# Editing a minibinder against an ESAT-6-like protein

The target's only tryptophan sat in a loop between two helices, at one end of a long and largely hydrophobic binding site. The target was an ESAT-6-like protein from Lachnospiraceae, and the binder was a 64-residue minibinder with two helices. All structures and binding outcomes here were computed, and no affinity measurement supports them.

Target sequence: MAGQIRITPEQMHARAGEFRNAESEYSRVISTMRNLINTLQGEWEGAASESFAAQFESLQPSFNQMDQLILDIAKQCDDVADATQALDEEIASKFK

Starting binder: IIEKLIKAIDAAEDILADIARKIDDDSDDDEDDDDDEDDIRQIMKNIDDLKDLKAQAKKLKKMM

Structure prediction before any mutation:
């Protein structure tokens, strides 16, 4: 049976951490791709290798935008958690 | 080298797909559909770009 339907501030902060971890792994994979492509260009000097490298470089703005998007989502999770906590504290203070 | 590159592209696609899934789970009961839809669309576009890059890598593999 479903337990708690609403996410707690602590759980939302953990969710933000999950998004930040995913961004870190994504960034590492992109770096691995870049290193492999650099190696490919050194081993295979030709039009096909250079065309592939150019296509990869043309995606760099998309990679940067995605990296920033994931970090923004993580920050939104933290901001929601902080706002929820502040509201709970204000409500609790009114019952004292 | 090309096989390692194709595997790395696959890994990037998987990471982005998991992120999109988590966004969809968070937003299914809220009225943030406009922002979440734009985020998912951007992720899907990047996945498509990676699929195009993977197709090019497979063509390079055939040339070797």
């Amino acid at each position: 049976m479903a337990g708690q339907i609403r996410i707690t501030p602590e759980q939302m902060h953990a969710r933000a951490g999950e998004f930040r971890n995913a961004e870190s792994e994504y960034s590492r994979v992109i770096s691995t791709m870049r290193n492999l492509i650099n190696t490919l260009q050194g081993e295979w000097e030709g039009a096909a290798s250079e065309s592939f490298a150019a296509q990869f470089e043309s995606l760099q703005p998309s990679f940067n935008q995605m990296d920033q998007l994931i970090l923004d989502i993580a920050k939104q999770c933290d901001d929601v958690a902080d706002a929820t906590q502040a509201l709970d504290e204000e409500i609790a203070s009114k019952f004292k | 080298i090309i096989e390692k590159l194709i595997k790395a592209i696959d890994a990037a696609e998987d990471i982005l797909a998991d992120i999109a899934r988590k966004i969809d789970d968070d937003s299914d009961d809220d009225e943030d559909d406009d922002d979440d839809e734009d985020d998912i669309r951007q992720i899907m576009k990047n996945i498509d770009d990676l699929k195009d890059l993977k197709a090019q890598a497979k063509k390079l593999k055939k040339m070797m």

At the start, the binder's first helix ran from the target's L40 past Y26 to R15, and its second returned from L69 past F52 to W44. Each trial edited the best design so far, called the parent sequence. Positions below belong to the binder, while names such as Y26 belong to the target unless marked otherwise.

## Trial 1

With I to V at position 19, Q to S at 42, I to K at 43 and Q to R at 56, predicted binding went down. The arginine added hydrogen bonds to S51 and Q55, but the valine lost A22, the serine lost L69, and the lysine put a charge beside M66 and L69. Poorer hydrophobic packing may have outweighed the polar gains.

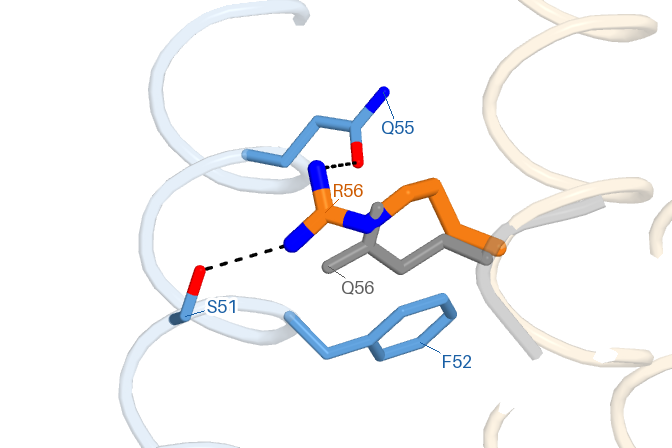
Q to R at position 56 near S51, F52 and Q55, with the old side chain gray, the new one orange and target residues blue. The close-ups each come from a single predicted structure, whose polar contacts are dashed; the text goes by what most predictions agree on, which may be fewer bonds.

## Trial 2

Next to the parent sequence, the variant with I to Q at position 43, N to L at 46 and L to K at 50 was predicted to bind far worse. It could not be placed reliably on the target. The original residues had covered M66 and F63, so polar groups at 43 and 50 plausibly disrupted a hydrophobic patch.

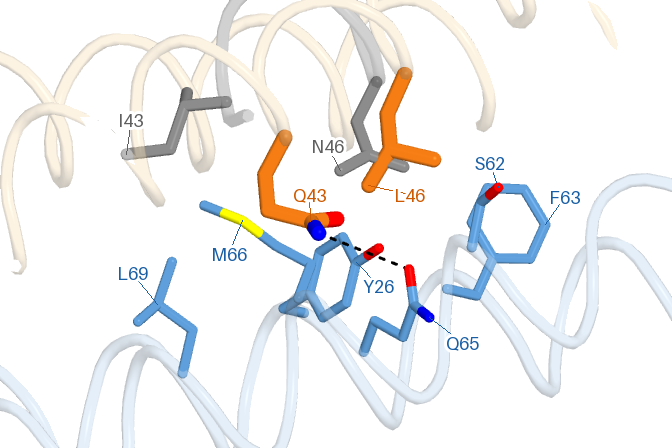
I to Q at position 43 and N to L at 46, with Y26, S62, F63 and M66.

## Trial 3

Carrying L to I at position 5, D to L at 26 and N to Q at 46, the binder formed a stronger predicted interaction and became the parent sequence. The isoleucine exchanged M33 for L40. Position 26 traded a salt bridge with R15 for nonpolar contact with M12, R15 and F19. The longer glutamine kept M66, reached F63 and hydrogen-bonded to Y26 and S62. Any of these could have contributed.

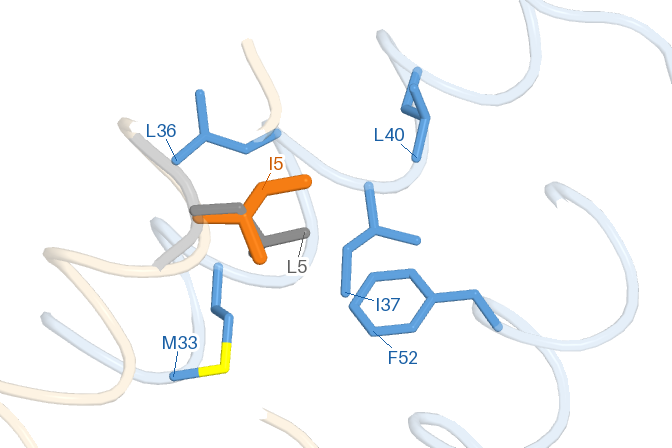
L to I at position 5 among M33, L36, I37, L40 and F52.

## Trial 4

I to E at position 1 was a predicted improvement on the parent sequence and was carried forward. The isoleucine had rested against L36, T39 and L40, whereas the glutamate found no steady partner, and the binder's I2 also left L40. These losses did not explain the gain. An acidic residue may simply have suited the start of a helix.

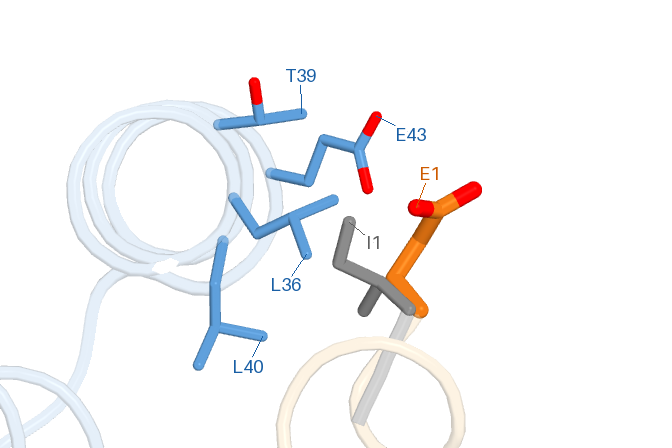
I to E at position 1 near L36, T39, L40 and E43.

## Trial 5

It would seem that E to K at position 1, K to R at 22 and Q to D at 56 left predicted affinity about where it was. Position 1 stayed free of the target despite its reversed charge. The arginine added a salt bridge to E18 and the aspartate a hydrogen bond to Q55, without net benefit, so the parent sequence stayed.

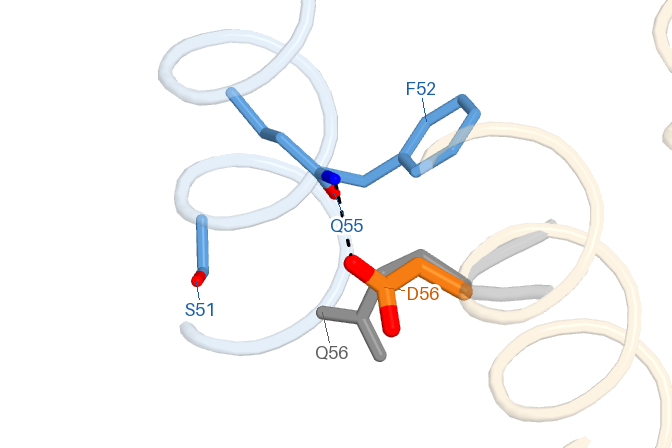
Q to D at position 56 beside S51, F52 and Q55.

## Trial 6

Substituting E to I at position 1, D to Y at 29 and L to Y at 60 reduced predicted affinity. The isoleucine regained its old contacts, but it reversed the favorable edit of trial 4, which may account for the decline. Tyrosine 29 only grazed I5 and R6, and tyrosine 60 exchanged F52 for L40.

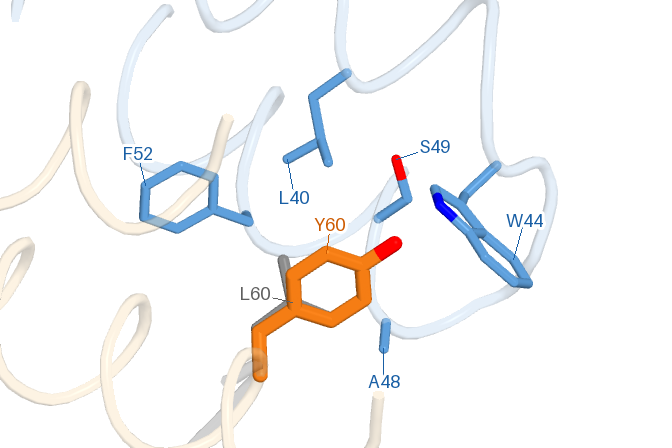
L to Y at position 60 with L40, A48, S49 and F52.

## Trial 7

With D to E at position 29, I to V at 43 and Q to S at 46, predicted binding stayed roughly put, and the parent sequence stood. Position 29 remained unengaged and the valine still met M66. The short serine gave up the hydrogen bonds to Y26 and S62, suggesting that these were dispensable in this combination.

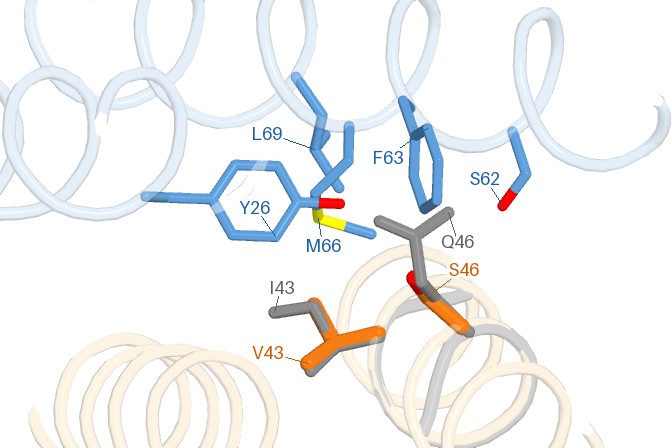
Q to S at position 46 and I to V at 43, with Y26, S62, F63 and M66.

## Trial 8

The variant with Q to R at position 42 was predicted to bind about as well as the parent sequence and was not kept. Both side chains lay against L69, presumably through their carbon stems, and the charged tip found no partner.

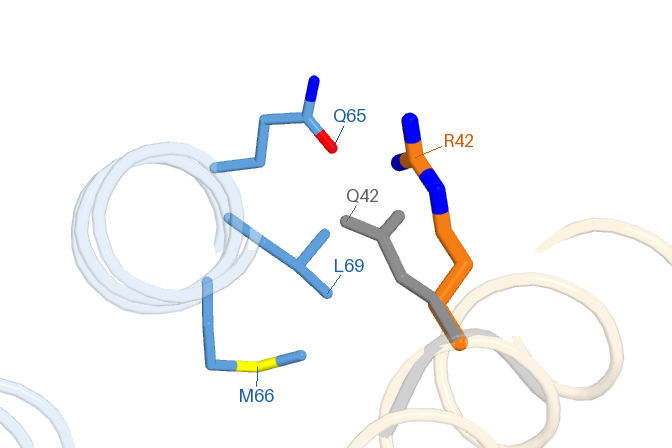
Q to R at position 42 near Q65, M66 and L69.

## Trial 9

Carrying I to L at position 5, A to Y at 12 and L to A at 16, the binder had a far weaker predicted interaction, with no dependable bound structure. Leucine 5 had been accommodated in the starting design, making the other edits likelier causes. Tyrosine 12 may have crowded Y26, while alanine 16 may have left a gap beside Y26 and M66.

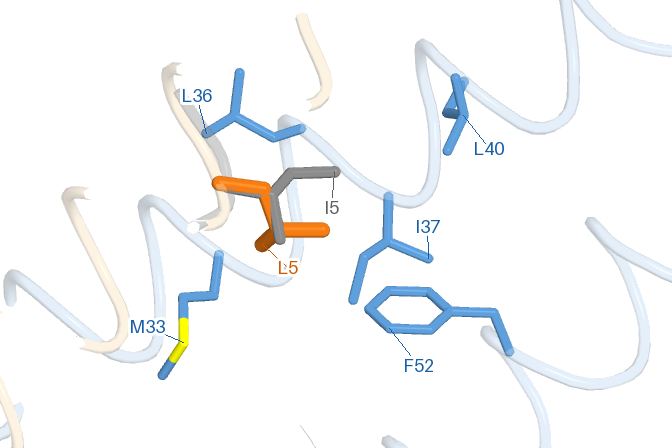
I to L at position 5 with M33, L36, I37, L40 and F52.

## Trial 10

A to D at position 12, I to M at 15, L to W at 26 and Q to R at 42 together made a large predicted regression. The aspartate placed a charge against Y26 and V29, where burial would probably be costly. The bulky tryptophan kept R15 but lost M12 and F19, and the binder's Q46 lost its hydrogen bonds to S62. The methionine retained E25 and Y26 and added V29, while the arginine had been neutral alone.

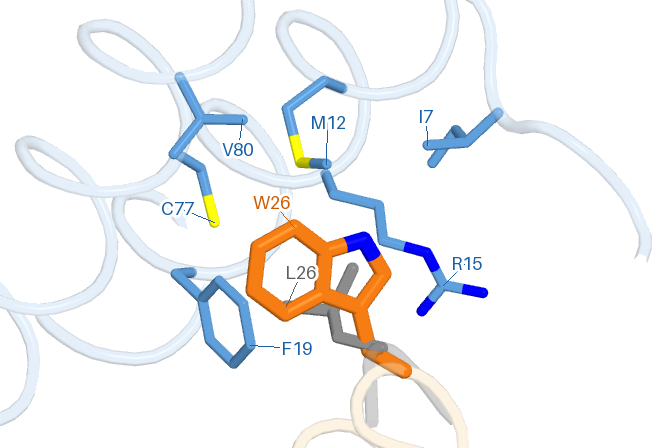
L to W at position 26 with M12, R15 and F19.

## Trial 11

E to F at position 1, L to Q at 16 and I to V at 23 appeared to leave predicted affinity far lower. The phenylalanine restored hydrophobic contacts like those shed in trial 4. The glutamine put a polar amide against Y26 and M66, and the shorter valine no longer reached I73. Each was a plausible cost.

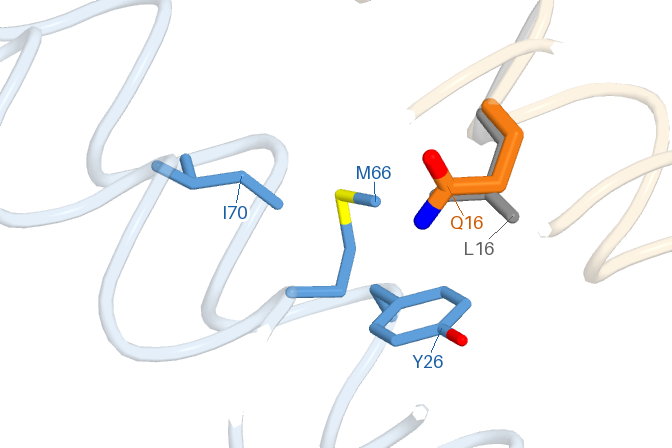
L to Q at position 16 beside Y26, M66 and I70.

## Trial 12

Substituting A to L at position 8, D to E at 29, D to T at 30 and M to Q at 64 enhanced predicted affinity, giving a new parent sequence. The leucine extended beyond M33 to V29 and T32, probably filling space the alanine had left. Glutamate 29, idle in trial 7, now met I7, formed a salt bridge with R15 and made a backbone hydrogen bond to R6. The threonine brushed M12, and the glutamine lay more fully against W44.

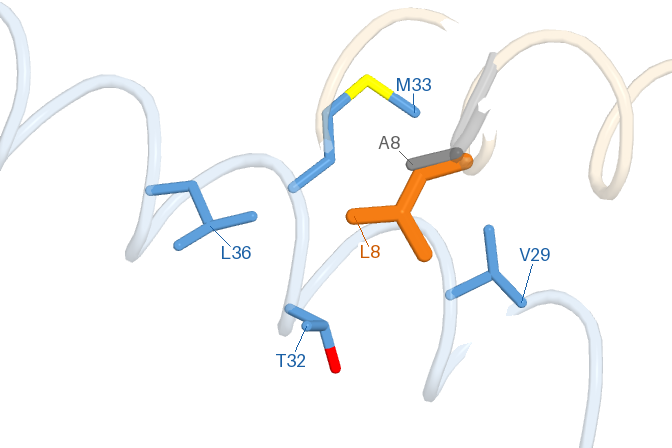
A to L at position 8 with V29, T32, M33 and L36.

## Trial 13

With K to L at position 22, D to Y at 33 and Q to S at 56, predicted binding went up, and all three were carried forward. The leucine offered E18 and F19 an uncharged surface, the previously idle position 33 reached I73, and the serine hydrogen-bonded to Q55. The binder's L26 also gained F19 and C77, and its T30 bonded to the backbone of Q4. Fuller coverage of this end of the site may have helped.

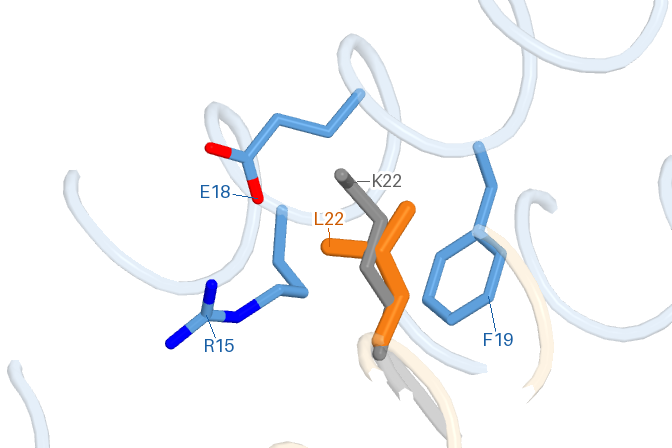
K to L at position 22 beside R15, E18 and F19.

## Trial 14

Next to the parent sequence, the variant with I to Y at position 5, L to M at 22 and A to Y at 57 was predicted to bind worse. The old contacts persisted and tyrosine 5 added M33, but the binder's I9 lost M33 and its T30 lost Q4 and I5. Two large rings beside F52 may have shifted the fit.

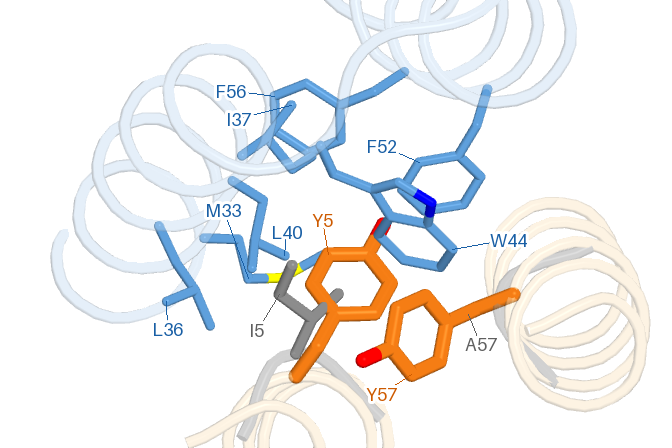
I to Y at position 5 and A to Y at 57, with M33, L36, I37 and F52.

## Trial 15

Carrying D to E at position 25, the binder formed a predicted interaction that about matched that of the parent sequence, which was retained. The longer side chain turned a glancing contact with R15 into a salt bridge. Exposure to water may have limited that bridge's value.

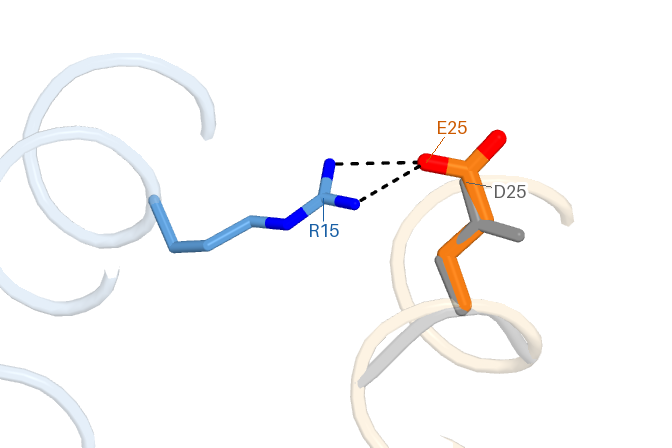
D to E at position 25 beside R15.

## Trial 16

E to S at position 1, E to I at 13, D to I at 49 and S to R at 56 brought no clear predicted change and were not kept. The serine left T39 and removed a like-charge approach to E43. Position 13 stayed off the target, while 49 and 56 kept their partners. Small gains around L59 and Q55 may have offset the loss of bonds from positions 29 and 30 to the backbone of R6 and Q4.

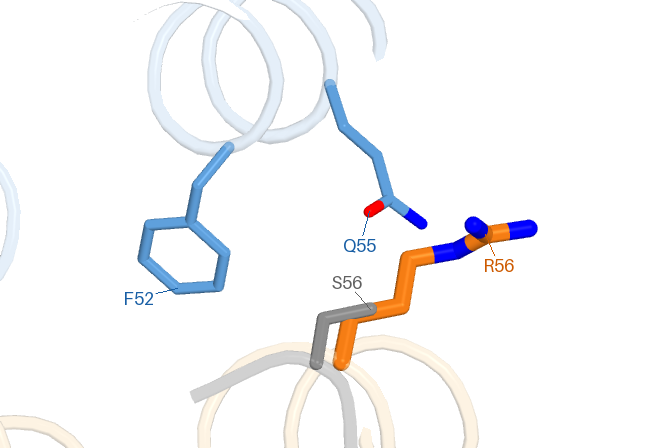
S to R at position 56 beside F52 and Q55.

## Trial 17

It would seem that E to K at position 1, L to F at 26 and Q to N at 46 left predicted affinity lower, despite a new salt bridge from the lysine to E43. The phenylalanine exchanged M12 for V80, and the bonds to Q4 and R6 disappeared. The asparagine kept only M66. Because similar losses had been tolerated in trials 7 and 16, no single cause stood out.

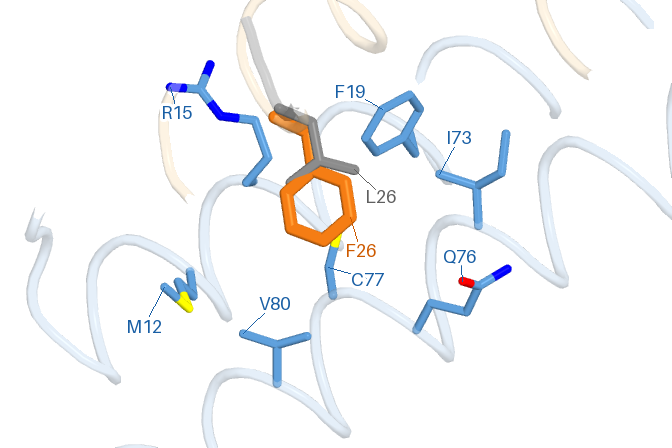
L to F at position 26 with M12, F19, C77 and V80.

## Trial 18

The lone substitution of I to V at position 43 was about neutral for predicted affinity and was not adopted. Valine kept the contact with M66, suggesting that a slightly smaller branched hydrophobic residue was enough.

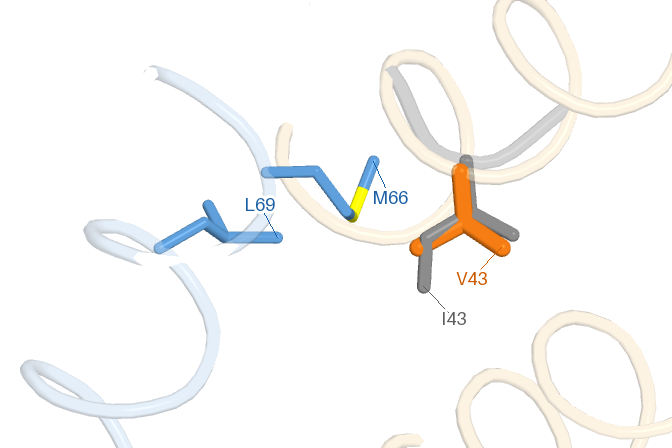
I to V at position 43 beside M66 and L69.

## The design and its target

The best design came from trial 13 and combined the edits of trials 3, 4, 12 and 13. It was predicted to bind far better than the starting design, with a confidently modelled interface.

Final binder: EIEKIIKLIDAAEDILADIARLIDDLSDETEDYDDDEDDIRQIMKQIDDLKDLKASAKKLKKMQ

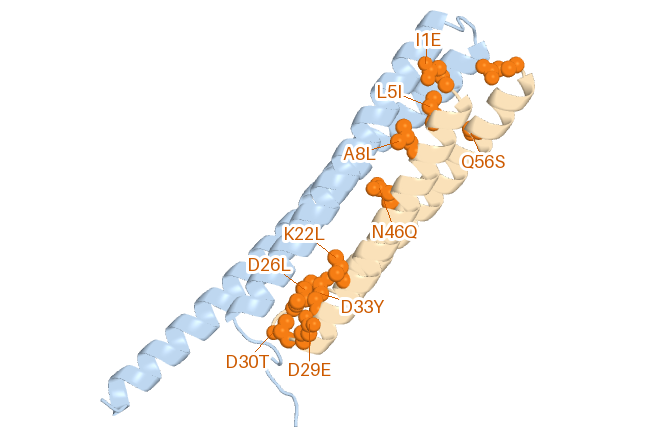
The final complex, with the target pale blue, the binder pale orange and side chains that differ from the start as orange spheres.

The predictions favored a continuous, mostly aliphatic binding face, although grouped edits left most individual preferences as inferences. On the first helix, that meant isoleucine 5 and leucine 8 against the stretch from V29 to I37, a small alanine 12 and leucine 16 against Y26, and leucine or isoleucine at 19, 22, 23 and 26 around F19. On the second, it meant isoleucine or valine 43 against M66, leucine 50 against F63, and leucines 53 and 60 with alanine 57 around F52.

Polar residues fitted at position 1, at 46 beside Y26 and S62, at 56 beside Q55 and at 64 beside W44. The favored designs also used glutamate 29 and threonine 30 to engage the target's N-terminal loop, and the best added tyrosine 33 against I73.

The predictions disfavored combinations with a hydrophobic residue at position 1, aromatic rings at 5, 12, 26, 57 or 60, or polar or charged groups at 12, 16, 43 or 50. An extra salt bridge at the edge of the site was not enough to improve predicted binding.